A nanobody against ribosomal protein L7A

The target was the large subunit ribosomal protein L7A from Eubacteriaceae. The site under study spanned its N-terminal segment and parts of several strands, helices and loops, with both nonpolar and charged side chains.

Target sequence: MLNKLGCSKNRVVGFKQTRKAIQEGRAKVVFLAKDVEKNLLEKIEELCKINNVELIYITTMKELGKACNIDVKAACAALIYDK

Starting nanobody sequence: QVQLQESGGGLVQAGGSLRLSCAASGSISSKEAVGWYRQAPGKQREFVAISHKDLEISAGSVKGRFTISRDNAKNTVYLQMNSLEPEDTAVYYCNVQKGRDSYWGQGTQVTVSA

Computed backbone of the complex, before any changes:
Amino acid sequence: MLNKLGCSKNRVVGFKQTRKAIQEGRAKVVFLAKDVEKNLLEKIEELCKINNVELIYITTMKELGKACNIDVKAACAALIYDK
Amino acid sequence: QVQLQESGGGLVQAGGSLRLSCAASGSISSKEAVGWYRQAPGKQREFVAISHKDLEISAGSVKGRFTISRDNAKNTVYLQMNSLEPEDTAVYYCNVQKGRDSYWGQGTQVTVSA
């Protein structure tokens, strides 16, 4: 089954929720917008590296927001494992 | 150092299908994310689909109508577009990510008539 970033049941959005999912081992893959602030970019990259989580870049926060089916920009998001 | 060339666009009636191809000049490994984006007139470019290893993800707006696939032996990425709607009219761009670097094709026009 394809995982869908636009389905809220299968993902979290935003820095705090993404960090929590990574640290708790719930993040299957993380999406990171390339136009975020450099410090935020580096924090998510380091979290993914330390926790062996796959990281995929999306060009902009606006595009990632659209991929998540939300009306606002998104800096990062994670697909989460099924229960 | 990857050059990308899209093909397969054209004019199609609503409800029809098209298959886009994206040929890469350099090797694309299974570890690199490949994808499709589109830009409609007067709109910003939007994400359509990404393939990374055995993971395939599509935008909600394509409602499972579009399928991305790849043939690493041919260095080619595909987008199968079914049940096309006039709202799918856009220039479609192929994208390959190597780390933080993005490589883009020149785009192929898809026009869906009512």
């Amino acid at each position: 089954m394809l995982n869908k970033l636009g389905c809220s049941k299968n993902r979290v959005v935003g820095f705090k929720q993404t960090r929590k999912a990574i640290q708790e081992g719930r993040a299957k893959v993380v999406f990171l917008a390339k136009d975020v602030e450099k410090n935020l970019l580096e924090k998510i990259e380091e979290l993914c590296k330390i926790n062996n989580v796959e990281l995929i870049y999306i060009t902009t926060m606006k595009e990632l927001g659209k991929a998540c089916n939300i009306d606002v920009k998104a800096a990062c998001a994670a697909l989460i494992y099924d229960k | 150092q990857v050059q990308l060339q899209e093909s397969g666009g054209g004019l199609v009636q609503a409800g029809g299908s098209l298959r886009l191809s994206c040929a890469a000049s350099g090797s694309i490994s299974s570890k690199e994310a490949v994808g499709w984006y589109r830009q409609a007139p007067g709109k910003q470019r939007e994400f359509v689909a990404i393939s990374h290893k055995d993971l395939e993800i599509s935008a909600g707006s394509v409602k499972g109508r579009f399928t991305i696939s790849r043939d690493n032996a041919k260095n080619t990425v595909y987008l199968q577009m079914n049940s096309l709607e006039p709202e799918d009219t856009a220039v479609y761009y192929c994208n390959v990510q190597k780390g933080r670097d993005s490589y883009w094709g020149q785009g192929t026009q898809v026009t869906v008539s009512a």

All structures and outcomes were computed predictions about the interface, not measurements. Residues were numbered sequentially along each chain, without an antibody scheme. Each candidate was made from, and compared with, the best design so far, called the template. The first template, the starting nanobody, could not be placed reliably on the target.

With p.Gln97Glu in CDR3, predicted binding was essentially unchanged. The glutamate formed a salt bridge with target Lys34 and a hydrogen bond to target Thr59, but these brought no clear advantage, and the mutation was not kept.

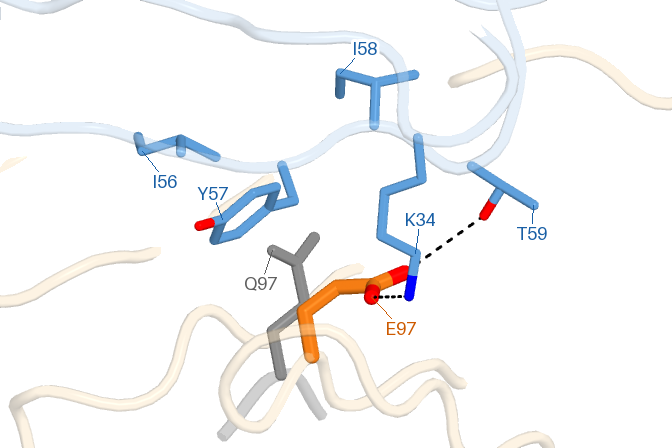
The p.Gln97Glu mutation near target Lys34 and Thr59, with the old side chain gray, the new one orange and target residues blue. Dashes in these pictures mark polar contacts in a single prediction; a bond that most other predictions lack is treated as absent in the text.

The CDR3 mutation p.Arg100Lys gave a candidate predicted to bind more weakly. It preserved the positive charge, but neither version had a dependable position on the target, so no contacts explained the loss.

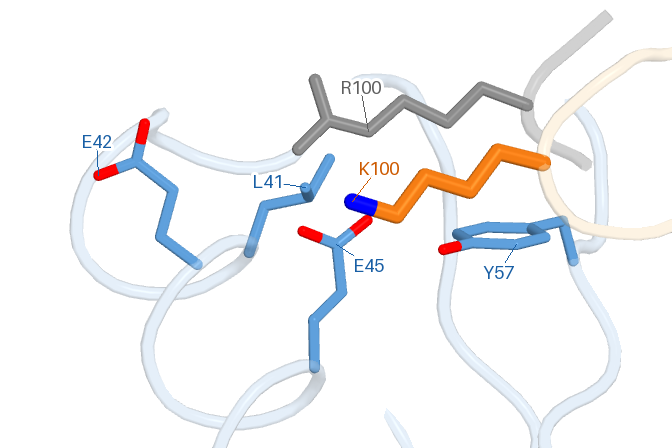
The p.Arg100Lys mutation with target Leu41, Glu45 and Tyr57.

Combining p.Ala33Leu in CDR1 with p.Arg100Tyr also weakened predicted binding. One added bulk and the other replaced a charge with an aromatic ring, but the binding mode remained uncertain.

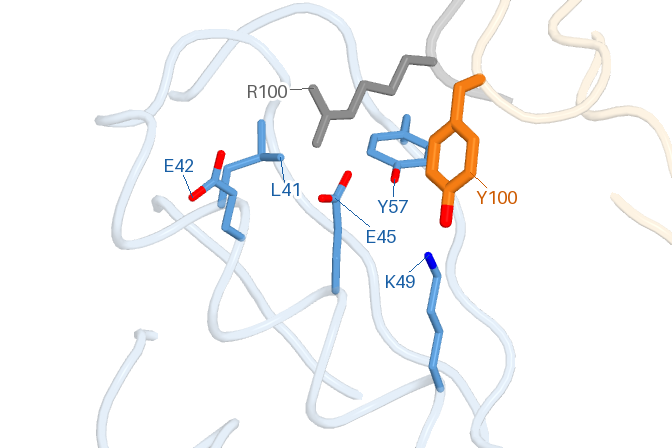
The p.Arg100Tyr mutation with target Glu45, Lys49 and Tyr57.

A candidate carrying p.Ile50Arg and p.Glu56Trp in CDR2 was predicted to bind more weakly. It too lacked a reliable orientation, leaving the cause unknown.

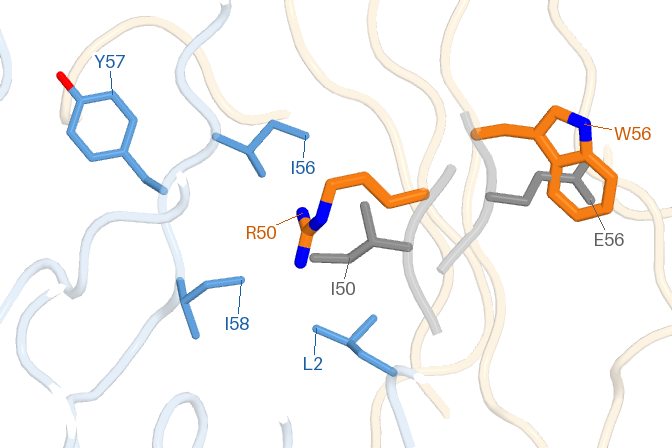
Mutations p.Ile50Arg and p.Glu56Trp with target Leu2, Ile56 and Ile58.

With p.Leu55Ile and p.Ile57Val in CDR2, the nanobody was predicted to bind far more tightly. It now took a defined position, with its Ile55 against target Val29 and its Val57 against target Asn3, Leu5 and Phe31. These β-branched side chains plausibly suited the largely nonpolar patch, although their separate contributions were unresolved. This candidate became the template.

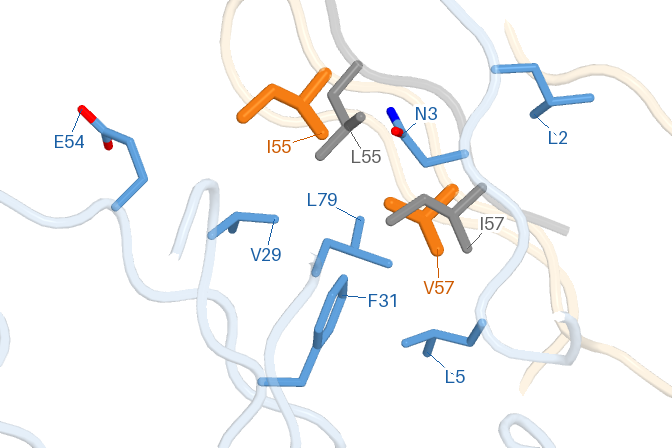
Mutations p.Leu55Ile and p.Ile57Val with target Leu5, Val29 and Phe31.

Introducing p.His52Phe in CDR2 weakened predicted binding. Histidine had hydrogen-bonded to target Glu54 and rested against both that residue and target Ile56. Phenylalanine kept the packing and reached target Val29, but its ring could not supply the hydrogen bond. Binder Phe47, Ile50 and Val57 also lost contact with target Ile58, Ile56 and Asn3, respectively.

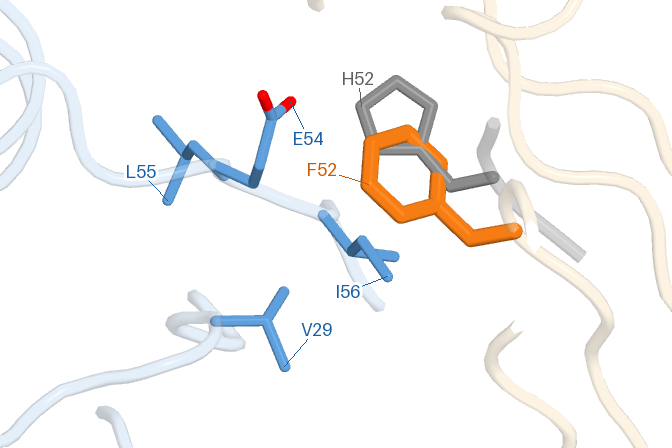
The p.His52Phe mutation with target Val29, Glu54 and Ile56.

The candidate with p.Glu56Thr and p.Val57His was predicted to bind far more weakly. In the template, Glu56 lay against target Leu2 and hydrogen-bonded to target Met1 and Asn3, while Val57 occupied the neighboring nonpolar patch. The candidate lost its defined placement. A polar imidazole may have suited that patch poorly, but either mutation could have been responsible.

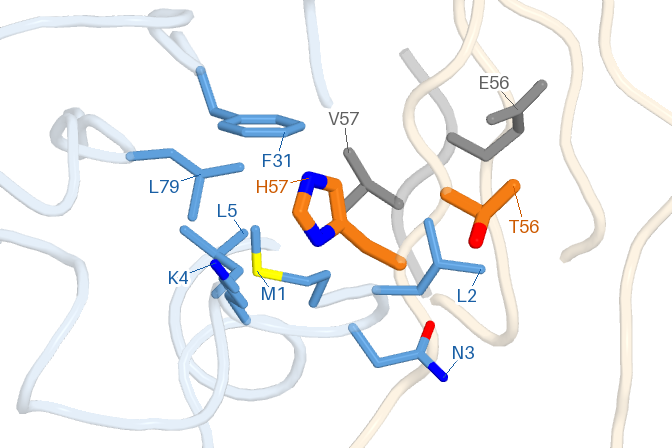
Mutations p.Glu56Thr and p.Val57His with target Leu2, Asn3 and Phe31.

Pairing p.Glu56Thr with p.Gly99Ile in CDR3 likewise gave much weaker predicted binding. Binder Gly99 had only grazed target Tyr57, yet the complex could no longer be modelled with confidence. The recurrence cast suspicion on threonine, although it was never tested alone and replacing a flexible glycine could also have been costly.

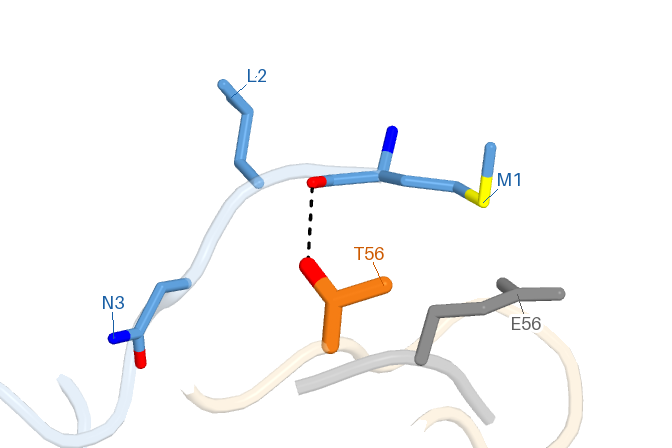
The p.Glu56Thr mutation with target Met1, Leu2 and Asn3.

The single mutation p.Glu56Leu tightened predicted binding. Leucine gave up the hydrogen bonds to target Met1 but retained the backbone pairing with target Asn3 and the contact with target Leu2. A nonpolar side chain was probably a better neighbor for Leu2 than a carboxylate had been. The mutation was carried forward.

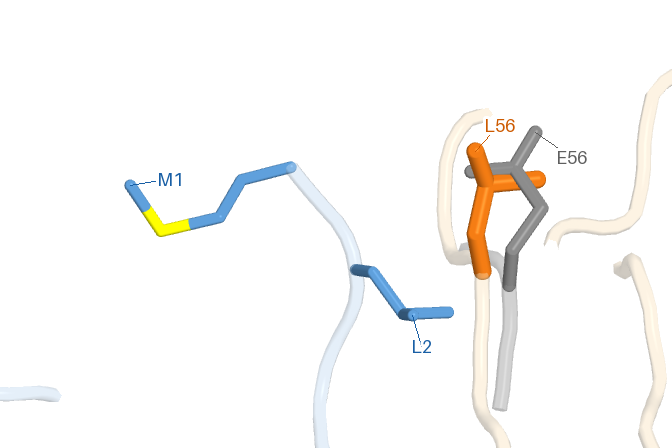
The p.Glu56Leu mutation with target Met1 and Leu2.

A candidate combining p.Ile50Val in CDR2 and p.Ser102Ala in CDR3 was predicted to bind more tightly. Binder Ile50 had touched target Ile56, whereas the smaller valine also met target Phe31, suggesting a closer fit. Binder Ser102 had hydrogen-bonded to target Lys34, which alanine scarcely reached. Both mutations entered the template, their individual effects unresolved by this comparison.

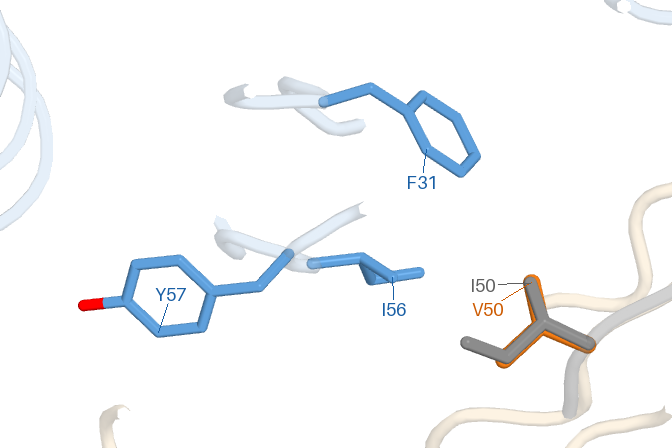
The p.Ile50Val mutation with target Phe31, Ile56 and Tyr57.

After p.Ile55Val, the nanobody was predicted to bind more weakly. Isoleucine had packed against target Val29 and Glu54, while valine made only glancing contact with target Asn3 and Val29. Branching alone was apparently insufficient without the reach of the extra carbon.

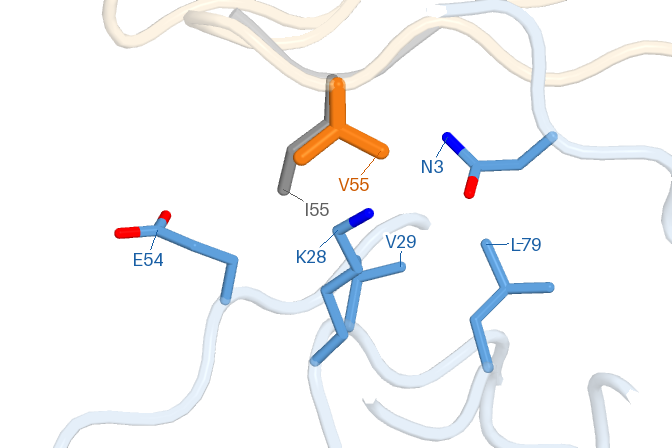
The p.Ile55Val mutation with target Asn3, Val29 and Glu54.

The reversion p.Val50Ile weakened predicted binding. Contact with target Ile56 persisted, but that with target Phe31 disappeared. Because binder Ala102 stayed in place, this comparison isolated a benefit of valine at position 50, where the extra carbon seemed to hinder seating.

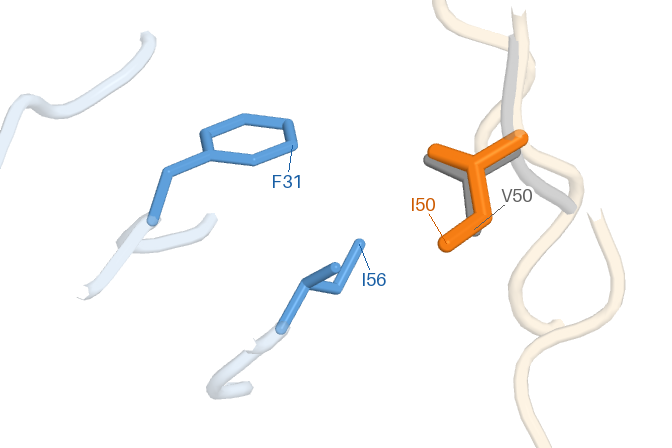
The p.Val50Ile mutation with target Phe31 and Ile56.

With p.His52Asn, weaker binding was again predicted. Asparagine preserved the hydrogen bond to target Glu54 and the contact with target Ile56, but no longer packed against Glu54. Together with the phenylalanine result, this suggested that histidine served both as a polar partner and as a flat packing surface.

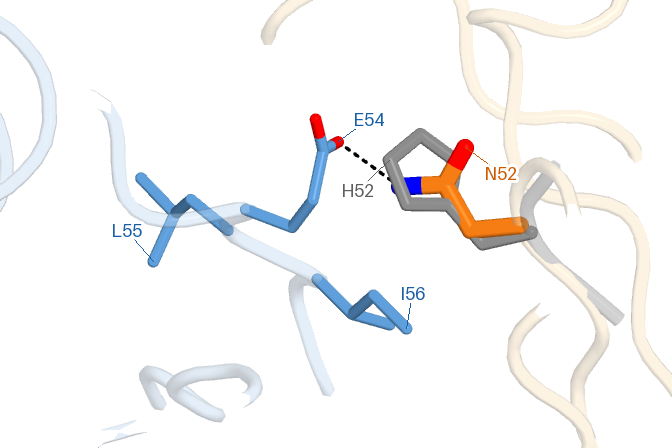
The p.His52Asn mutation with target Glu54, Leu55 and Ile56.

The CDR2 pair p.Lys53Tyr and p.Ser58Thr yielded a candidate predicted to bind more weakly. Tyrosine still lay against target Glu54 but could not reproduce lysine's salt bridge to it. Threonine kept serine's contact with target Leu2 and its backbone hydrogen bonds with target Asn3 and Leu5. The lost charge pair was a plausible cause, though neither mutation was tested separately.

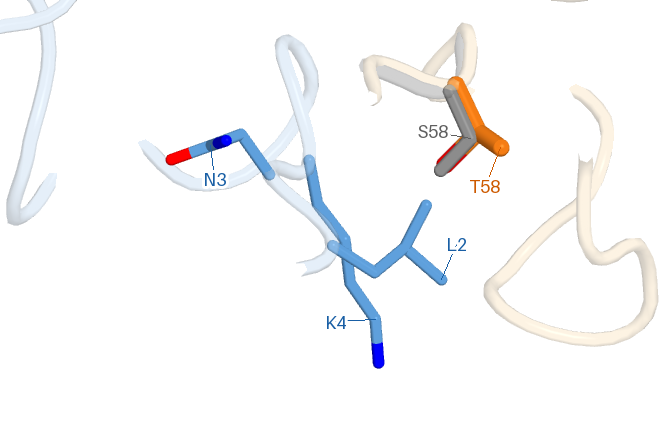
The p.Ser58Thr mutation with target Leu2, Asn3 and Lys4.

Applied to the updated template, p.His52Phe once more weakened predicted binding. The ring stayed against target Glu54 and Ile56 without histidine's hydrogen bond, and binder Ile55 lost its contact with Glu54. The preference for a polar ring thus appeared to survive the nearby changes.

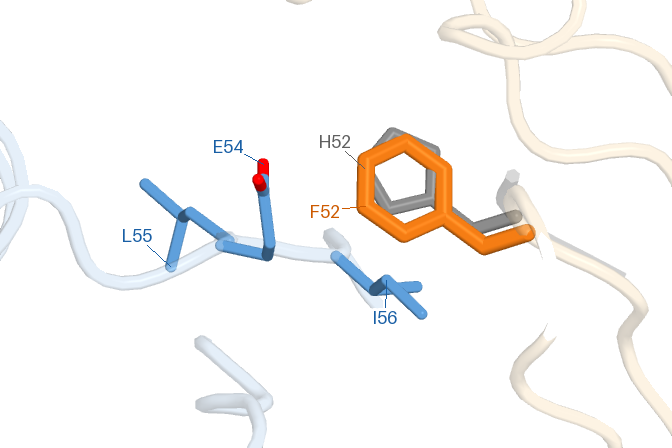
The p.His52Phe mutation with target Glu54, Leu55 and Ile56.

The p.Ser58Lys candidate was predicted to bind about as tightly as the template. Lysine maintained the contact with target Leu2 and the backbone pairing with target Asn3 and Leu5, and additionally touched target Lys4. In the binder framework, Gly60 and Ser61 gained backbone hydrogen bonds to target Asn69, and Ser61 met target Lys66. The added contacts did not translate into a clear gain, so serine was retained.

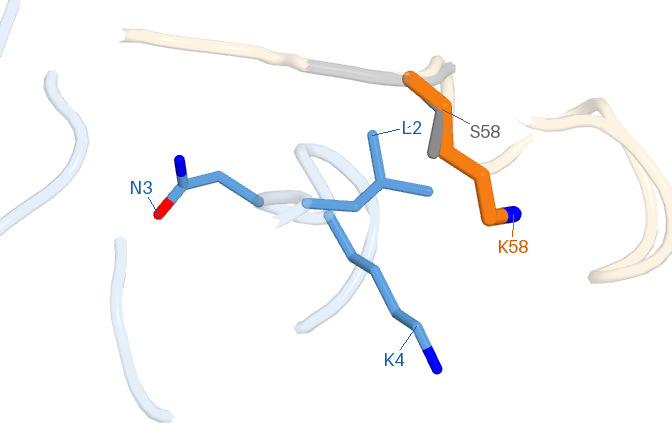
The p.Ser58Lys mutation with target Leu2, Asn3 and Lys4.

At the same position, p.Ser58Tyr made predicted binding far weaker. Tyrosine still touched target Leu2, but the backbone hydrogen bonds with target Asn3 and Leu5 were gone. Binder Val50, His52 and Val57 also lost packing against target Phe31, Glu54 and Leu79, respectively. Since the long, flexible lysine had been tolerated, the rigid bulk of the ring probably pushed CDR2 out of alignment.

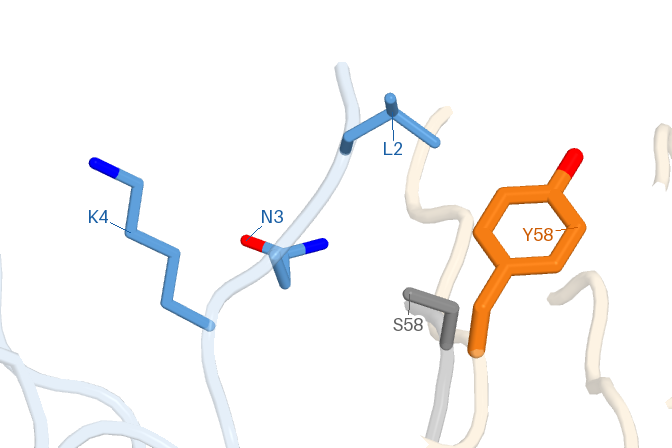
The p.Ser58Tyr mutation with target Leu2, Asn3 and Lys4.

A candidate bearing p.Leu56Ser and p.Arg100Leu was predicted to bind much more weakly. In the template, Leu56 had lain along target Leu2 and Asn3. Binder Arg100 had formed a salt bridge with target Glu45, packed against target Leu41 and Tyr57, and hydrogen-bonded through its backbone to target Lys34. With both replaced, no trustworthy placement remained, and the loss could not be assigned to either alone.

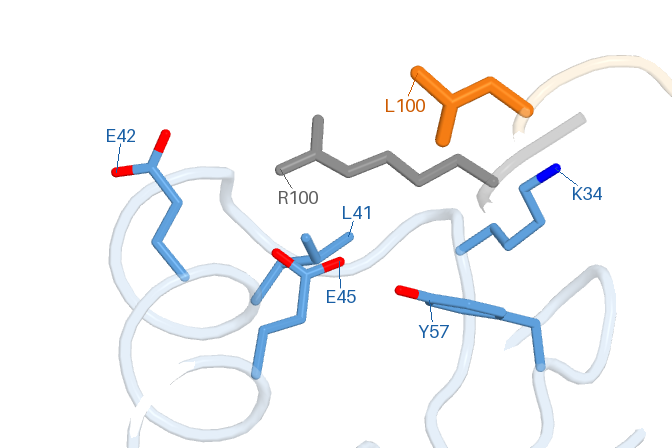
The p.Arg100Leu mutation with target Lys34, Leu41, Glu45 and Tyr57.

The best design overall carried p.Ile50Val, p.Leu55Ile, p.Glu56Leu, p.Ile57Val and p.Ser102Ala. It was predicted to bind far more tightly than the starting nanobody, through a confidently modelled interface.

Final sequence: QVQLQESGGGLVQAGGSLRLSCAASGSISSKEAVGWYRQAPGKQREFVAVSHKDILVSAGSVKGRFTISRDNAKNTVYLQMNSLEPEDTAVYYCNVQKGRDAYWGQGTQVTVSA

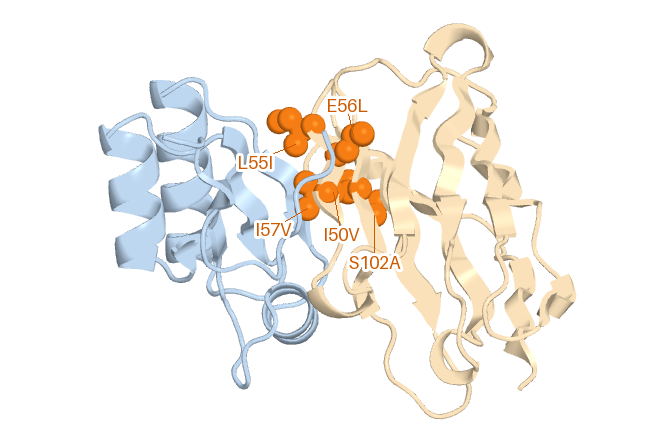
The final complex, with the target pale blue, the binder pale orange and side chains differing from the start shown as orange spheres.

The predictions favored a binder whose CDR2 backbone, at positions 56 and 58, paired with target Asn3 and Leu5 while closely sized aliphatic side chains covered the adjacent surface. Binder Val50 met target Phe31 and Ile56, Ile55 met target Val29, Leu56 met target Leu2, and Val57 met target Phe31 and Leu79. Beside this patch, target Glu54 was best served by the hydrogen-bonding ring of binder His52, accompanied by the positive charge of Lys53.

Complementary charges also extended the modelled interface, although their individual worth was not established. Binder Arg100 paired with target Glu45, and framework Arg45 and Glu46 paired with target Glu63 and Lys66, respectively. Binder Phe47 added packing against target Ile58 and Ala67, and Gln97 against target Tyr57.

The predictions disfavored lengthening binder Val50, shortening Ile55, exchanging His52 for phenylalanine or asparagine, and especially placing tyrosine at position 58, where serine or lysine was accepted. Small polar residues at position 56 also warranted caution, though they appeared only alongside other mutations. Close fit and intact backbone pairing seemed to matter more than the simple addition of contacts.